# Nanobody mutations at the Staphostatin B interface

The target was Staphostatin B from Staphylococcus: MDKININVKYLESLSKAEEELLNHFKGEWISQDDSLSVNIRILFAEPSDLEDIYDIKTISTTDNELTLSQTSTQDFVVCLKKKDLQHISYEVMDIEGIGSSKPYLLEKG

The starting nanobody, numbered sequentially along its chain: DVQLVESGGGLVQPGGSLRLSCAASESLSRFNLMAWYRQGPGEQRELVAVIYVGGDTNYADSVKGRFTISRDNAKNMVYLLMSNLRPEDTAVYYCNRGRGGPWGQGTQVTVSS

Modelled complex:
């Protein structure tokens, strides 16, 4: 099983609806074949020794979508979409134009 | 930070094949992707191939159908199999998890008759 950690830096400027959407993504999400686990946490202070820290690039309550960029990496973004209360999709997108991963359907763990 | 060591480059004739290797100091299973980049003389470093955590891949148009990226999580290795090499593939090749991390020394590929 591949295990991805995503540590999202909190933004104080989020609306209540945006905060609700961000909070939906928290926790462990697992693919149906158990080959992939994505664990999403929200950081309210920047720890000095954590890796896998992401900034919120976009958040859309209309599209139920959260796009994240890794602080040290600029040519790929992570796109998360709420599908329902128990499912999200996870996709890695290339901003330089060679394509994206397939979207992974993940279930709340 | 992950340490990355590229190897397997060399001098090869046009139409030839070469396999590049990338040894990672950390488990590849924690990375959402690994990628190969190349930099020709006087050029910017360009993205060539990517392999995502689920095993799916994408390629730059200039190498599609000729290059194959793969990984071996048990060995913490990423590979780039290059076939039907052309003089324009001449470059230093690097692996990384995106552009923001530290770069290794790279491995030189020279395609010349």
């Amino acid at each position: 099983m591949d295990k991805i950690n995503i540590n999202v830096k909190y933004l104080e400027s989020l609306s209540k609806a945006e905060e609700e959407l961000l909070n939906h993504f928290k926790g462990e999400w697992i693919s149906q074949d158990d080959s992939l686990s994505v664990n999403i946490r929200i950081l309210f202070a920047e720890p000095s020794d954590l890796e896998d820290i992401y900034d919120i690039k976009t958040i859309s309550t209309t599209d139920n979508e959260l796009t994240l960029s890794q602080t040290s990496t600029q040519d790929f973004v992570v796109c998360l979409k709420k599908k329902d209360l128990q499912h999200i999709s996870y996709e890695v997108m290339d901003i330089e134009g060679i394509g994206s991963s397939k979207p992974y359907l993940l279930e709340k763990g | 930070d992950v340490q990355l060591v590229e190897s397997g480059g060399g001098l090869v004739q046009p139409g030839g094949s070469l396999r590049l290797s990338c040894a990672a100091s950390e488990s590849l299973s924690r990375f959402n992707l690994m990628a190969w980049y190349r930099q020709g003389p006087g050029e910017q470093r360009e993205l060539v191939a990517v392999i995502y955590v689920g095993g799916d891949t994408n390629y730059a148009d200039s190498v599609k159908g000729r290059f194959t990226i793969s990984r071996d999580n048990a060995k913490n290795m990423v590979y780039l199999l290059m076939s039907n090499l052309r003089p324009e593939d001449t470059a230093v090749y690097y692996c990384n998890r995106g552009r923001g991390g530290p770069w290794g020394q790279g491995t030189q590929v020279t395609v010349s008759s």

All structures and binding outcomes here came from prediction, and none was measured.

## CDR3 and the target's Ser72–Phe76 stretch

In silico, alanine in place of the binder's Gly101 raised affinity. Both residues only grazed target Ser72, so direct contact did not explain the gain. Nearby, the binder's Gly98 gained a backbone hydrogen bond with target Gln74, while its Arg99 lost one to target Asp75. Alanine restricts a backbone more than glycine does and may have steadied CDR3. This mutant became the working design.

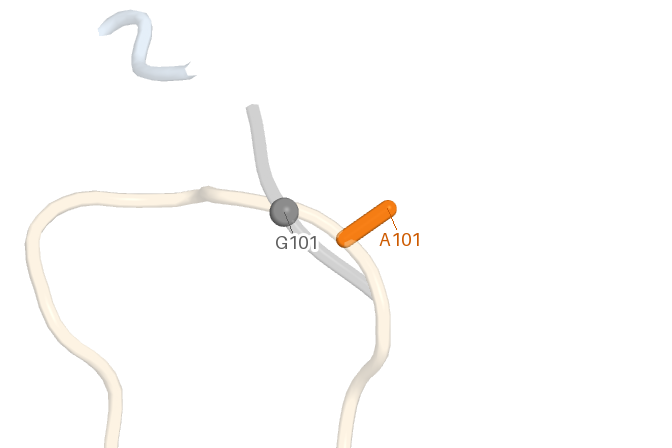
Alanine in place of Gly101, with the old side chain gray and the new one orange; target residues are blue in close-ups, but none is near enough to appear here. These views use one predicted model apiece and draw its polar contacts as dashes; the description keeps to bonds found in a majority of the models.

The mutant with lysine in place of Gly100 and valine in place of Ala101 was expected to bind less tightly than the working design. Where glycine had brushed target Ser72 and Thr73, lysine rested against target Gln74. Valine made only glancing contact with Thr73, and the binder's Arg97 stopped packing against that threonine. The added bulk may have disturbed CDR3, though neither mutation could be blamed individually.

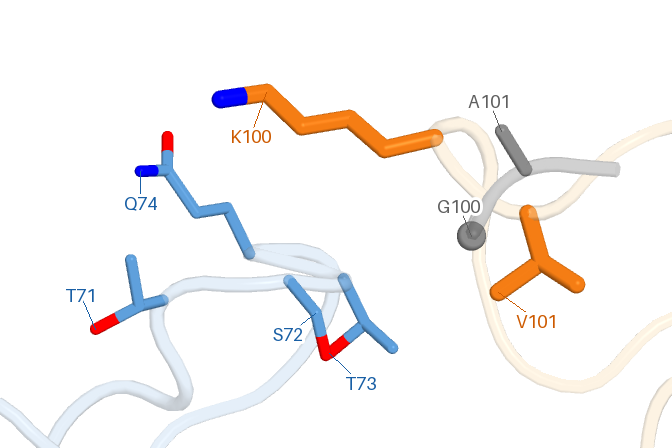
Lysine in place of Gly100 and valine in place of Ala101, beside target Thr71, Ser72, Thr73 and Gln74.

With asparagine in place of Leu33 in CDR1, the binder was predicted to show stronger binding. Old and new side chains both lay against target Phe76, but the binder's Leu47 and Val50 now packed against that ring too, while its Asn32 ceased to. The slightly smaller asparagine perhaps let the phenylalanine settle among these hydrophobic neighbors. Asn33 joined Ala101 in the working design.

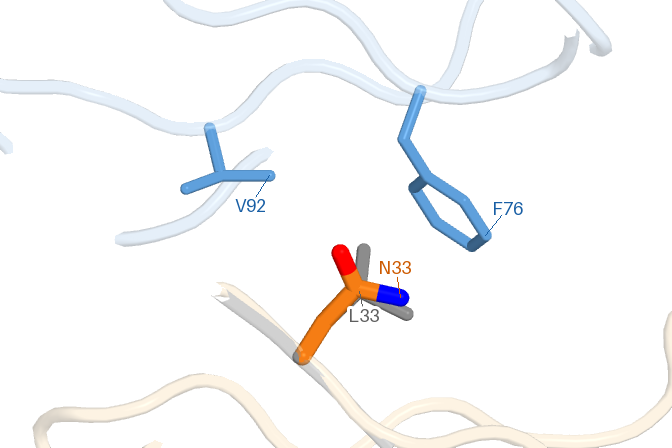
Asparagine in place of Leu33, with target Phe76 and Val92.

For histidine in place of Tyr52 together with arginine in place of Gly98, the model indicated severely impaired binding. No reliable bound arrangement emerged. The tyrosine, in CDR2, had covered target Val92, Ser100 and Ser101, while the glycine had lain close to target Ser72, Thr73, Asp75 and Phe76. A smaller, more polar ring, a bulky arginine in a confined spot, or both could have been responsible.

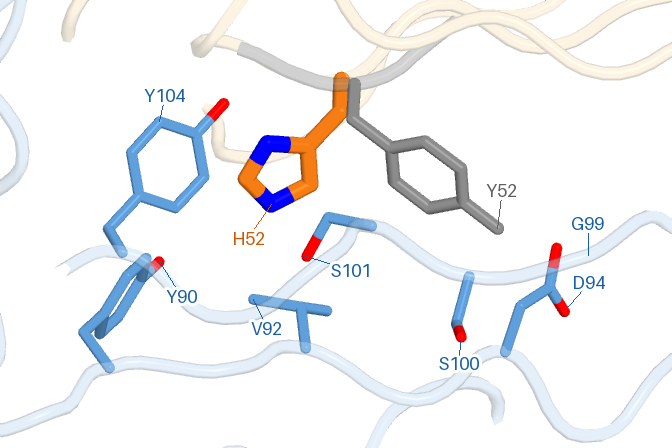
Histidine in place of Tyr52, with target residues including Val92, Ser100 and Ser101.

With asparagine in place of Gly100, predicted binding suffered. Glycine had only skimmed the target loop from Thr71 to Gln74, whereas asparagine hydrogen-bonded to that loop's Thr71 backbone and Gln74, and the new residue paired backbones with Ser72. The binder's Ala101, however, no longer packed against Ser72. New hydrogen bonds did not guarantee a gain, and since the lysine-containing mutant also fell behind, this position may have needed glycine's small size or flexibility.

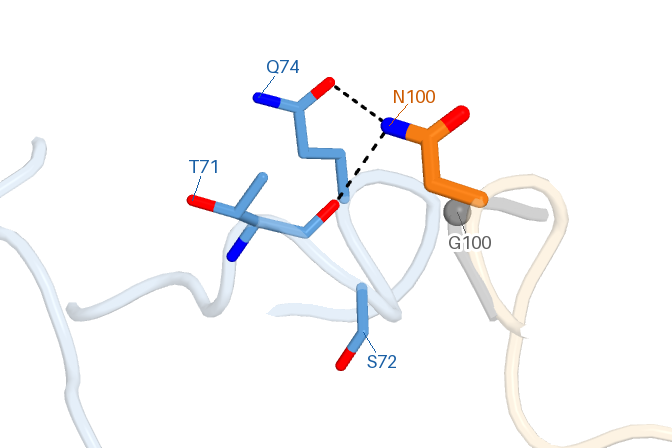
Asparagine in place of Gly100, beside target Thr71, Ser72 and Gln74.

## CDR1 and CDR2 along the target's strands and loops

According to the model, tyrosine in place of Arg30 weakened the interface. The binder's arginine had formed salt bridges with target Glu51 and Asp52, whereas tyrosine leaned against target Lys3. A neutral ring cannot offset neighboring carboxylates, so the lost positive charge was a plausible cause.

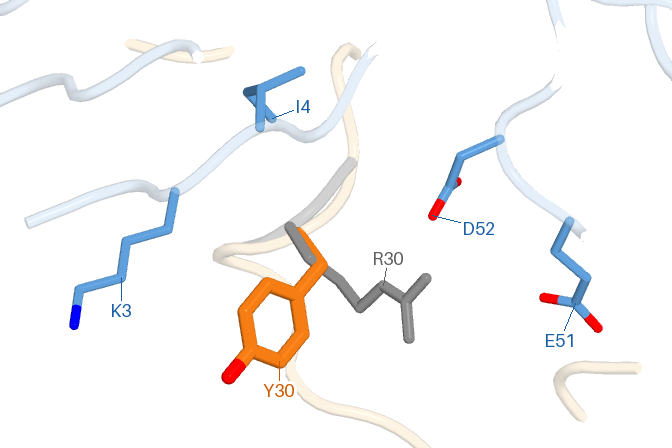
Tyrosine in place of Arg30, with target Lys3, Ile4, Glu51 and Asp52.

Valine in place of Tyr52 sharply lowered the computed affinity. The model could no longer place the binder with confidence. Valine is hydrophobic but short, and probably could not span the surface that the ring had covered across target Val92, Ser100 and Ser101.

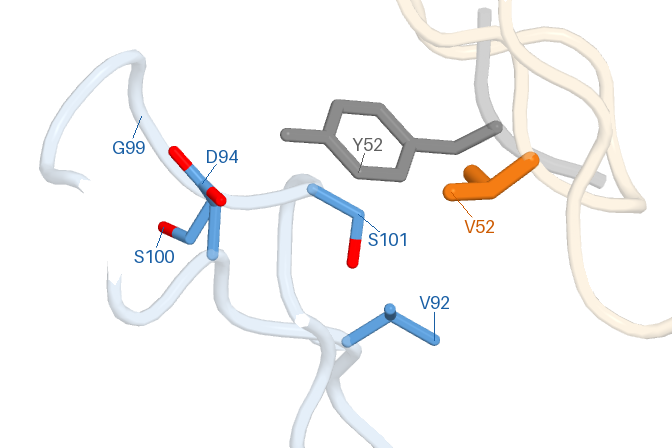
Valine in place of Tyr52, near target Val92, Asp94, Gly99, Ser100 and Ser101.

The mutant with leucine in place of Asn32 was expected to bind far less tightly than the working design. Asparagine had hydrogen-bonded to target Tyr54 and Tyr90 while resting on target Val92. Leucine packed against the target's Ile4, Tyr54, Val78 and Val92 but could make neither bond, and the binder's Ser29 lost its backbone pairing with target Lys3. Although the pocket was largely hydrophobic, its tyrosine hydroxyls apparently needed a polar partner.

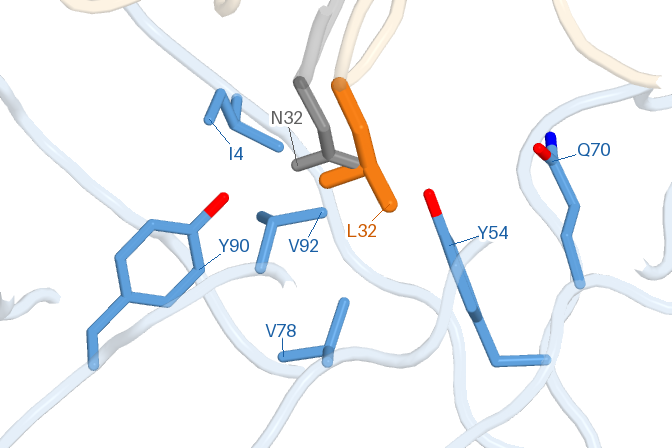
Leucine in place of Asn32, among target Ile4, Tyr54, Val78, Tyr90 and Val92.

Tyrosine in place of Asp56 was predicted to give weaker binding. The binder's aspartate had lain against target Ser101 and Lys102, hydrogen-bonding to that lysine's backbone and to target Tyr104. Tyrosine kept only the packing against Ser101. A short carboxylate seemed better suited to these hydrogen-bond donors than a large ring.

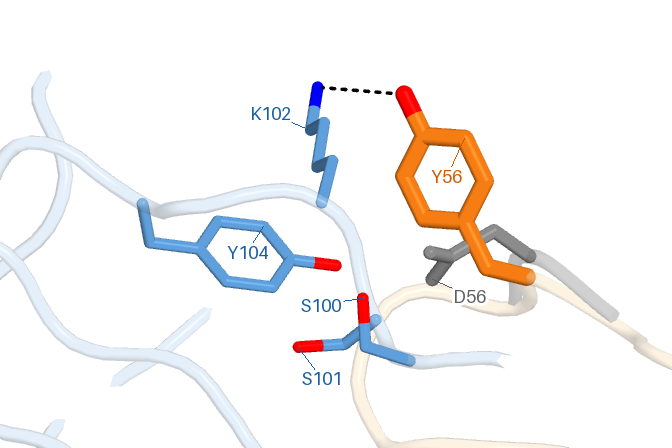
Tyrosine in place of Asp56, with target Ser100, Ser101, Lys102 and Tyr104.

For aspartate in place of Asn32, the model returned greatly impaired binding. Aspartate kept the hydrogen bond to target Tyr54 and the contact with target Val92 but, like leucine, lacked the bond to target Tyr90. It has nearly asparagine's shape, yet cannot donate a hydrogen bond from its side chain, and its charge is costly to bury. The pocket thus appeared to favor a neutral amide.

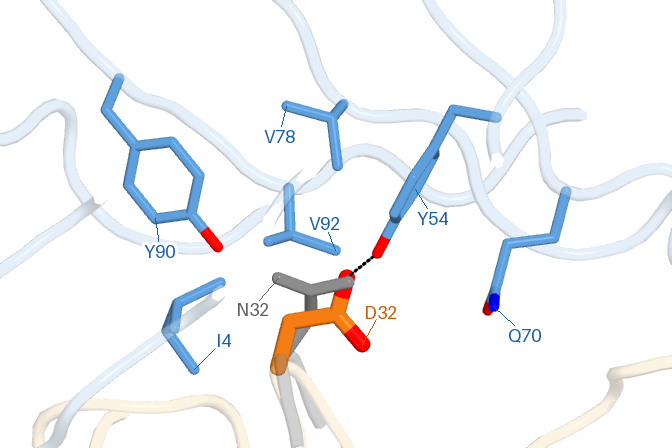
Aspartate in place of Asn32, among target Ile4, Tyr54, Val78, Tyr90 and Val92.

With alanine in place of Asn58, predicted binding was essentially unaffected. Alanine preserved the packing against target Ile98 and Gly99 but gave up the hydrogen bond to the backbone of target Ser100. That bond may have been worth little, or may have been offset by new contacts from the binder's Leu47 and Tyr52 to target Asp94. The working design kept Asn58.

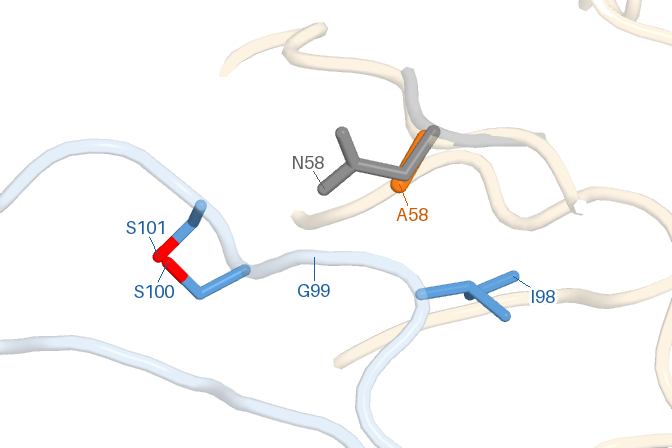
Alanine in place of Asn58, beside target Ile98, Gly99, Ser100 and Ser101.

The model suggested that arginine in place of Ser29, combined with leucine in place of Arg30, greatly weakened the interface. Serine had rested on target Asp2 and paired backbones with target Lys3, and the original arginine had formed salt bridges with target Glu51 and Asp52. All of this vanished, and both new residues merely brushed the target's N-terminal segment. Moving the positive charge along by one residue did not preserve its interactions, though each mutation's share of the loss remained unknown.

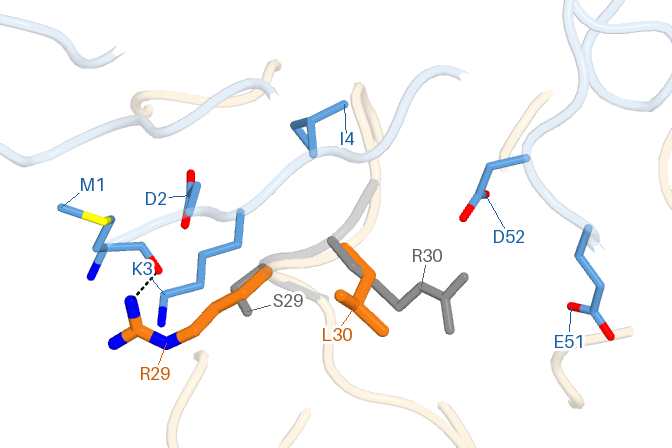
Arginine in place of Ser29 and leucine in place of Arg30, with target Met1 to Ile4, Glu51 and Asp52.

## The surface around target Phe76 and Val92

In silico, valine in place of Gly98 lowered affinity drastically. No dependable complex was predicted. The binder's glycine had only lightly touched target Ser72, Thr73, Asp75 and Phe76, but sparse contact need not mean spare room. A branched side chain probably crowded this spot or distorted CDR3, which would also fit the earlier mutant carrying arginine here.

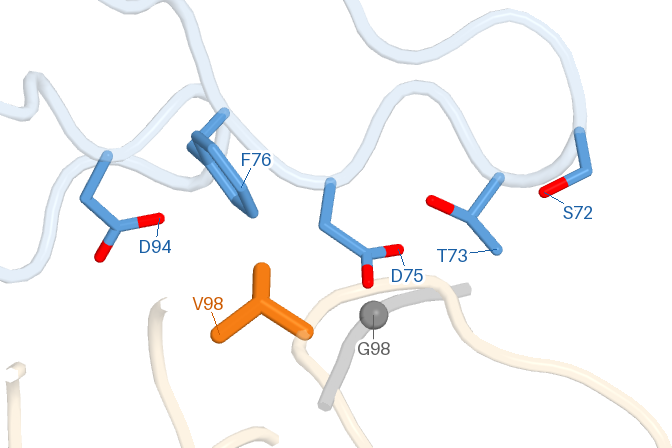
Valine in place of Gly98, near target Ser72, Thr73, Asp75, Phe76 and Asp94.

The mutant with asparagine in place of Tyr52 was expected to bind much less tightly than the working design. Its position on the target was left uncertain. A small amide offered hydrogen bonding but presumably could not replace the ring's broad contact with target Val92, Ser100 and Ser101.

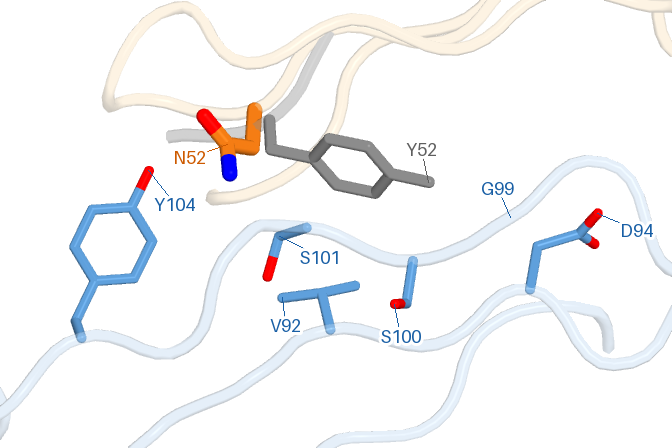
Asparagine in place of Tyr52, laid onto the earlier design's pose near target Val92, Ser100, Ser101 and Tyr104.

Phenylalanine in place of Tyr52, together with serine in place of Thr57, was predicted to give stronger binding. Phenylalanine covered target Val92, Ser100 and Ser101 just as tyrosine had, so the hydroxyl appeared dispensable. Neither residue at binder position 57 touched the target consistently, but the adjacent Asn58 gained a hydrogen bond to the backbone of target Gly99. The gain could not be assigned to either mutation alone, and both entered the working design.

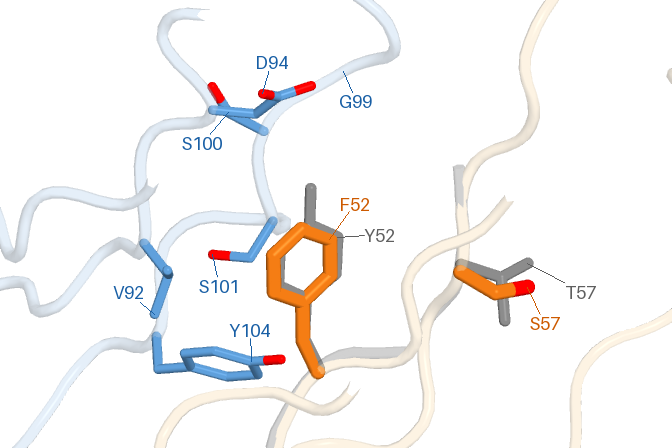
Phenylalanine in place of Tyr52 and serine in place of Thr57, with target residues including Val92, Gly99, Ser100 and Ser101.

For phenylalanine in place of Asn33, the model reported strongly impaired binding. The new ring kept the contact with target Phe76 and also reached target Ile95. However, the binder's Ala35 and Leu47 lost their packing against Phe76, and its Tyr37 lost a hydrogen bond to target Asp75. The ring seemed to push the target away from these partners, consistent with asparagine having also outperformed the larger leucine.

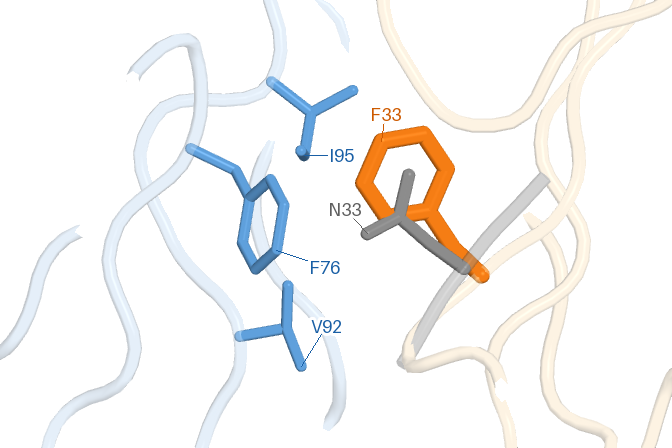
Phenylalanine in place of Asn33, with target Phe76, Val92 and Ile95.

With asparagine in place of Phe52, predicted binding suffered badly. As when asparagine replaced tyrosine here, no convincing bound pose remained. Removing the ring from target Val92, Ser100 and Ser101 again pointed to a need for a large aromatic side chain.

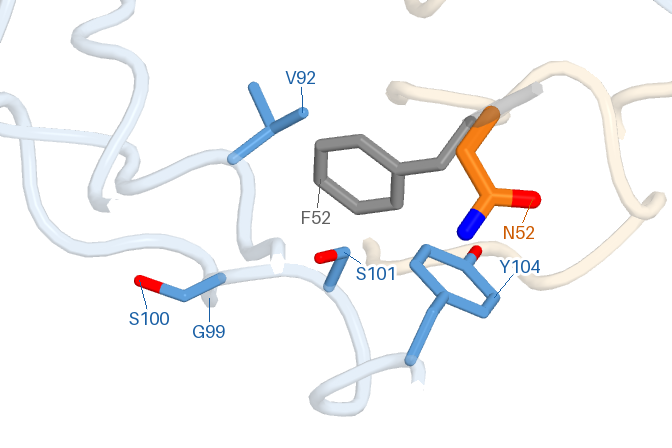
Asparagine in place of Phe52, laid onto the earlier design's pose near target Val92, Gly99, Ser100, Ser101 and Tyr104.

## CDR1 beside the target's N terminus

In the model, lysine in place of Arg30 left the interface about as strong as before. In this working design the arginine only grazed target Lys3, Ile4 and Asn5, without its earlier salt bridges. Lysine similarly brushed target Lys3, Ile4 and Glu51. A general positive charge near the target's acidic residues may have mattered more than any fixed pairing. Arg30 was retained.

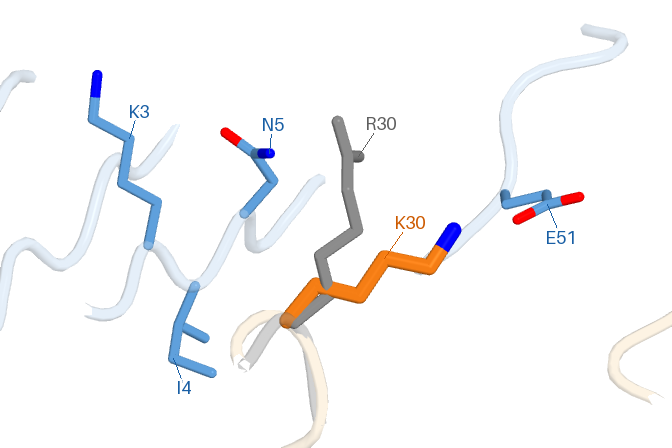
Lysine in place of Arg30, near target Lys3, Ile4, Asn5 and Glu51.

## The interface as a whole

The best design carried asparagine in place of Leu33, phenylalanine in place of Tyr52, serine in place of Thr57 and alanine in place of Gly101. Its interface was modelled with confidence, and it was predicted to bind far better than the starting nanobody.

Its sequence was: DVQLVESGGGLVQPGGSLRLSCAASESLSRFNNMAWYRQGPGEQRELVAVIFVGGDSNYADSVKGRFTISRDNAKNMVYLLMSNLRPEDTAVYYCNRGRGAPWGQGTQVTVSS

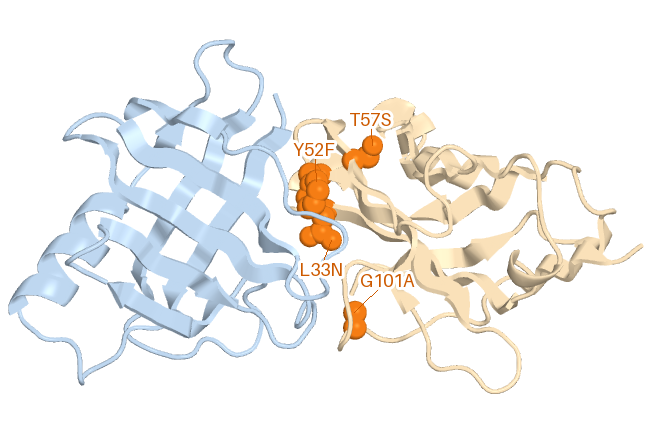
The final complex, with the target pale blue, the binder pale orange and the side chains that differ from the start as orange spheres.

The predictions favored a six-membered aromatic ring at binder position 52, lying across target Val92, Ser100 and Ser101, and a neutral amide at 32 to meet target Tyr54 and Tyr90. They preferred a compact asparagine at 33, beside the binder's Ala35, Leu47 and Val50 around target Phe76. Aspartate suited binder position 56, facing target Lys102 and Tyr104, while either arginine or lysine served at 30, and 58 tolerated alanine.

In CDR3, they favored glycine at 98 and 100 and alanine at 101. The binder's Arg99 formed salt bridges with target Asp75 and Glu96, and its Arg71 with target Asp2, although neither arginine was tested by mutation.

The predictions disfavored losing the ring at binder position 52, placing a hydrophobic or charged side chain at 32, removing the positive charge at 30, and adding bulk at 33, 56, 98 or 100, even where the larger residue made new contacts.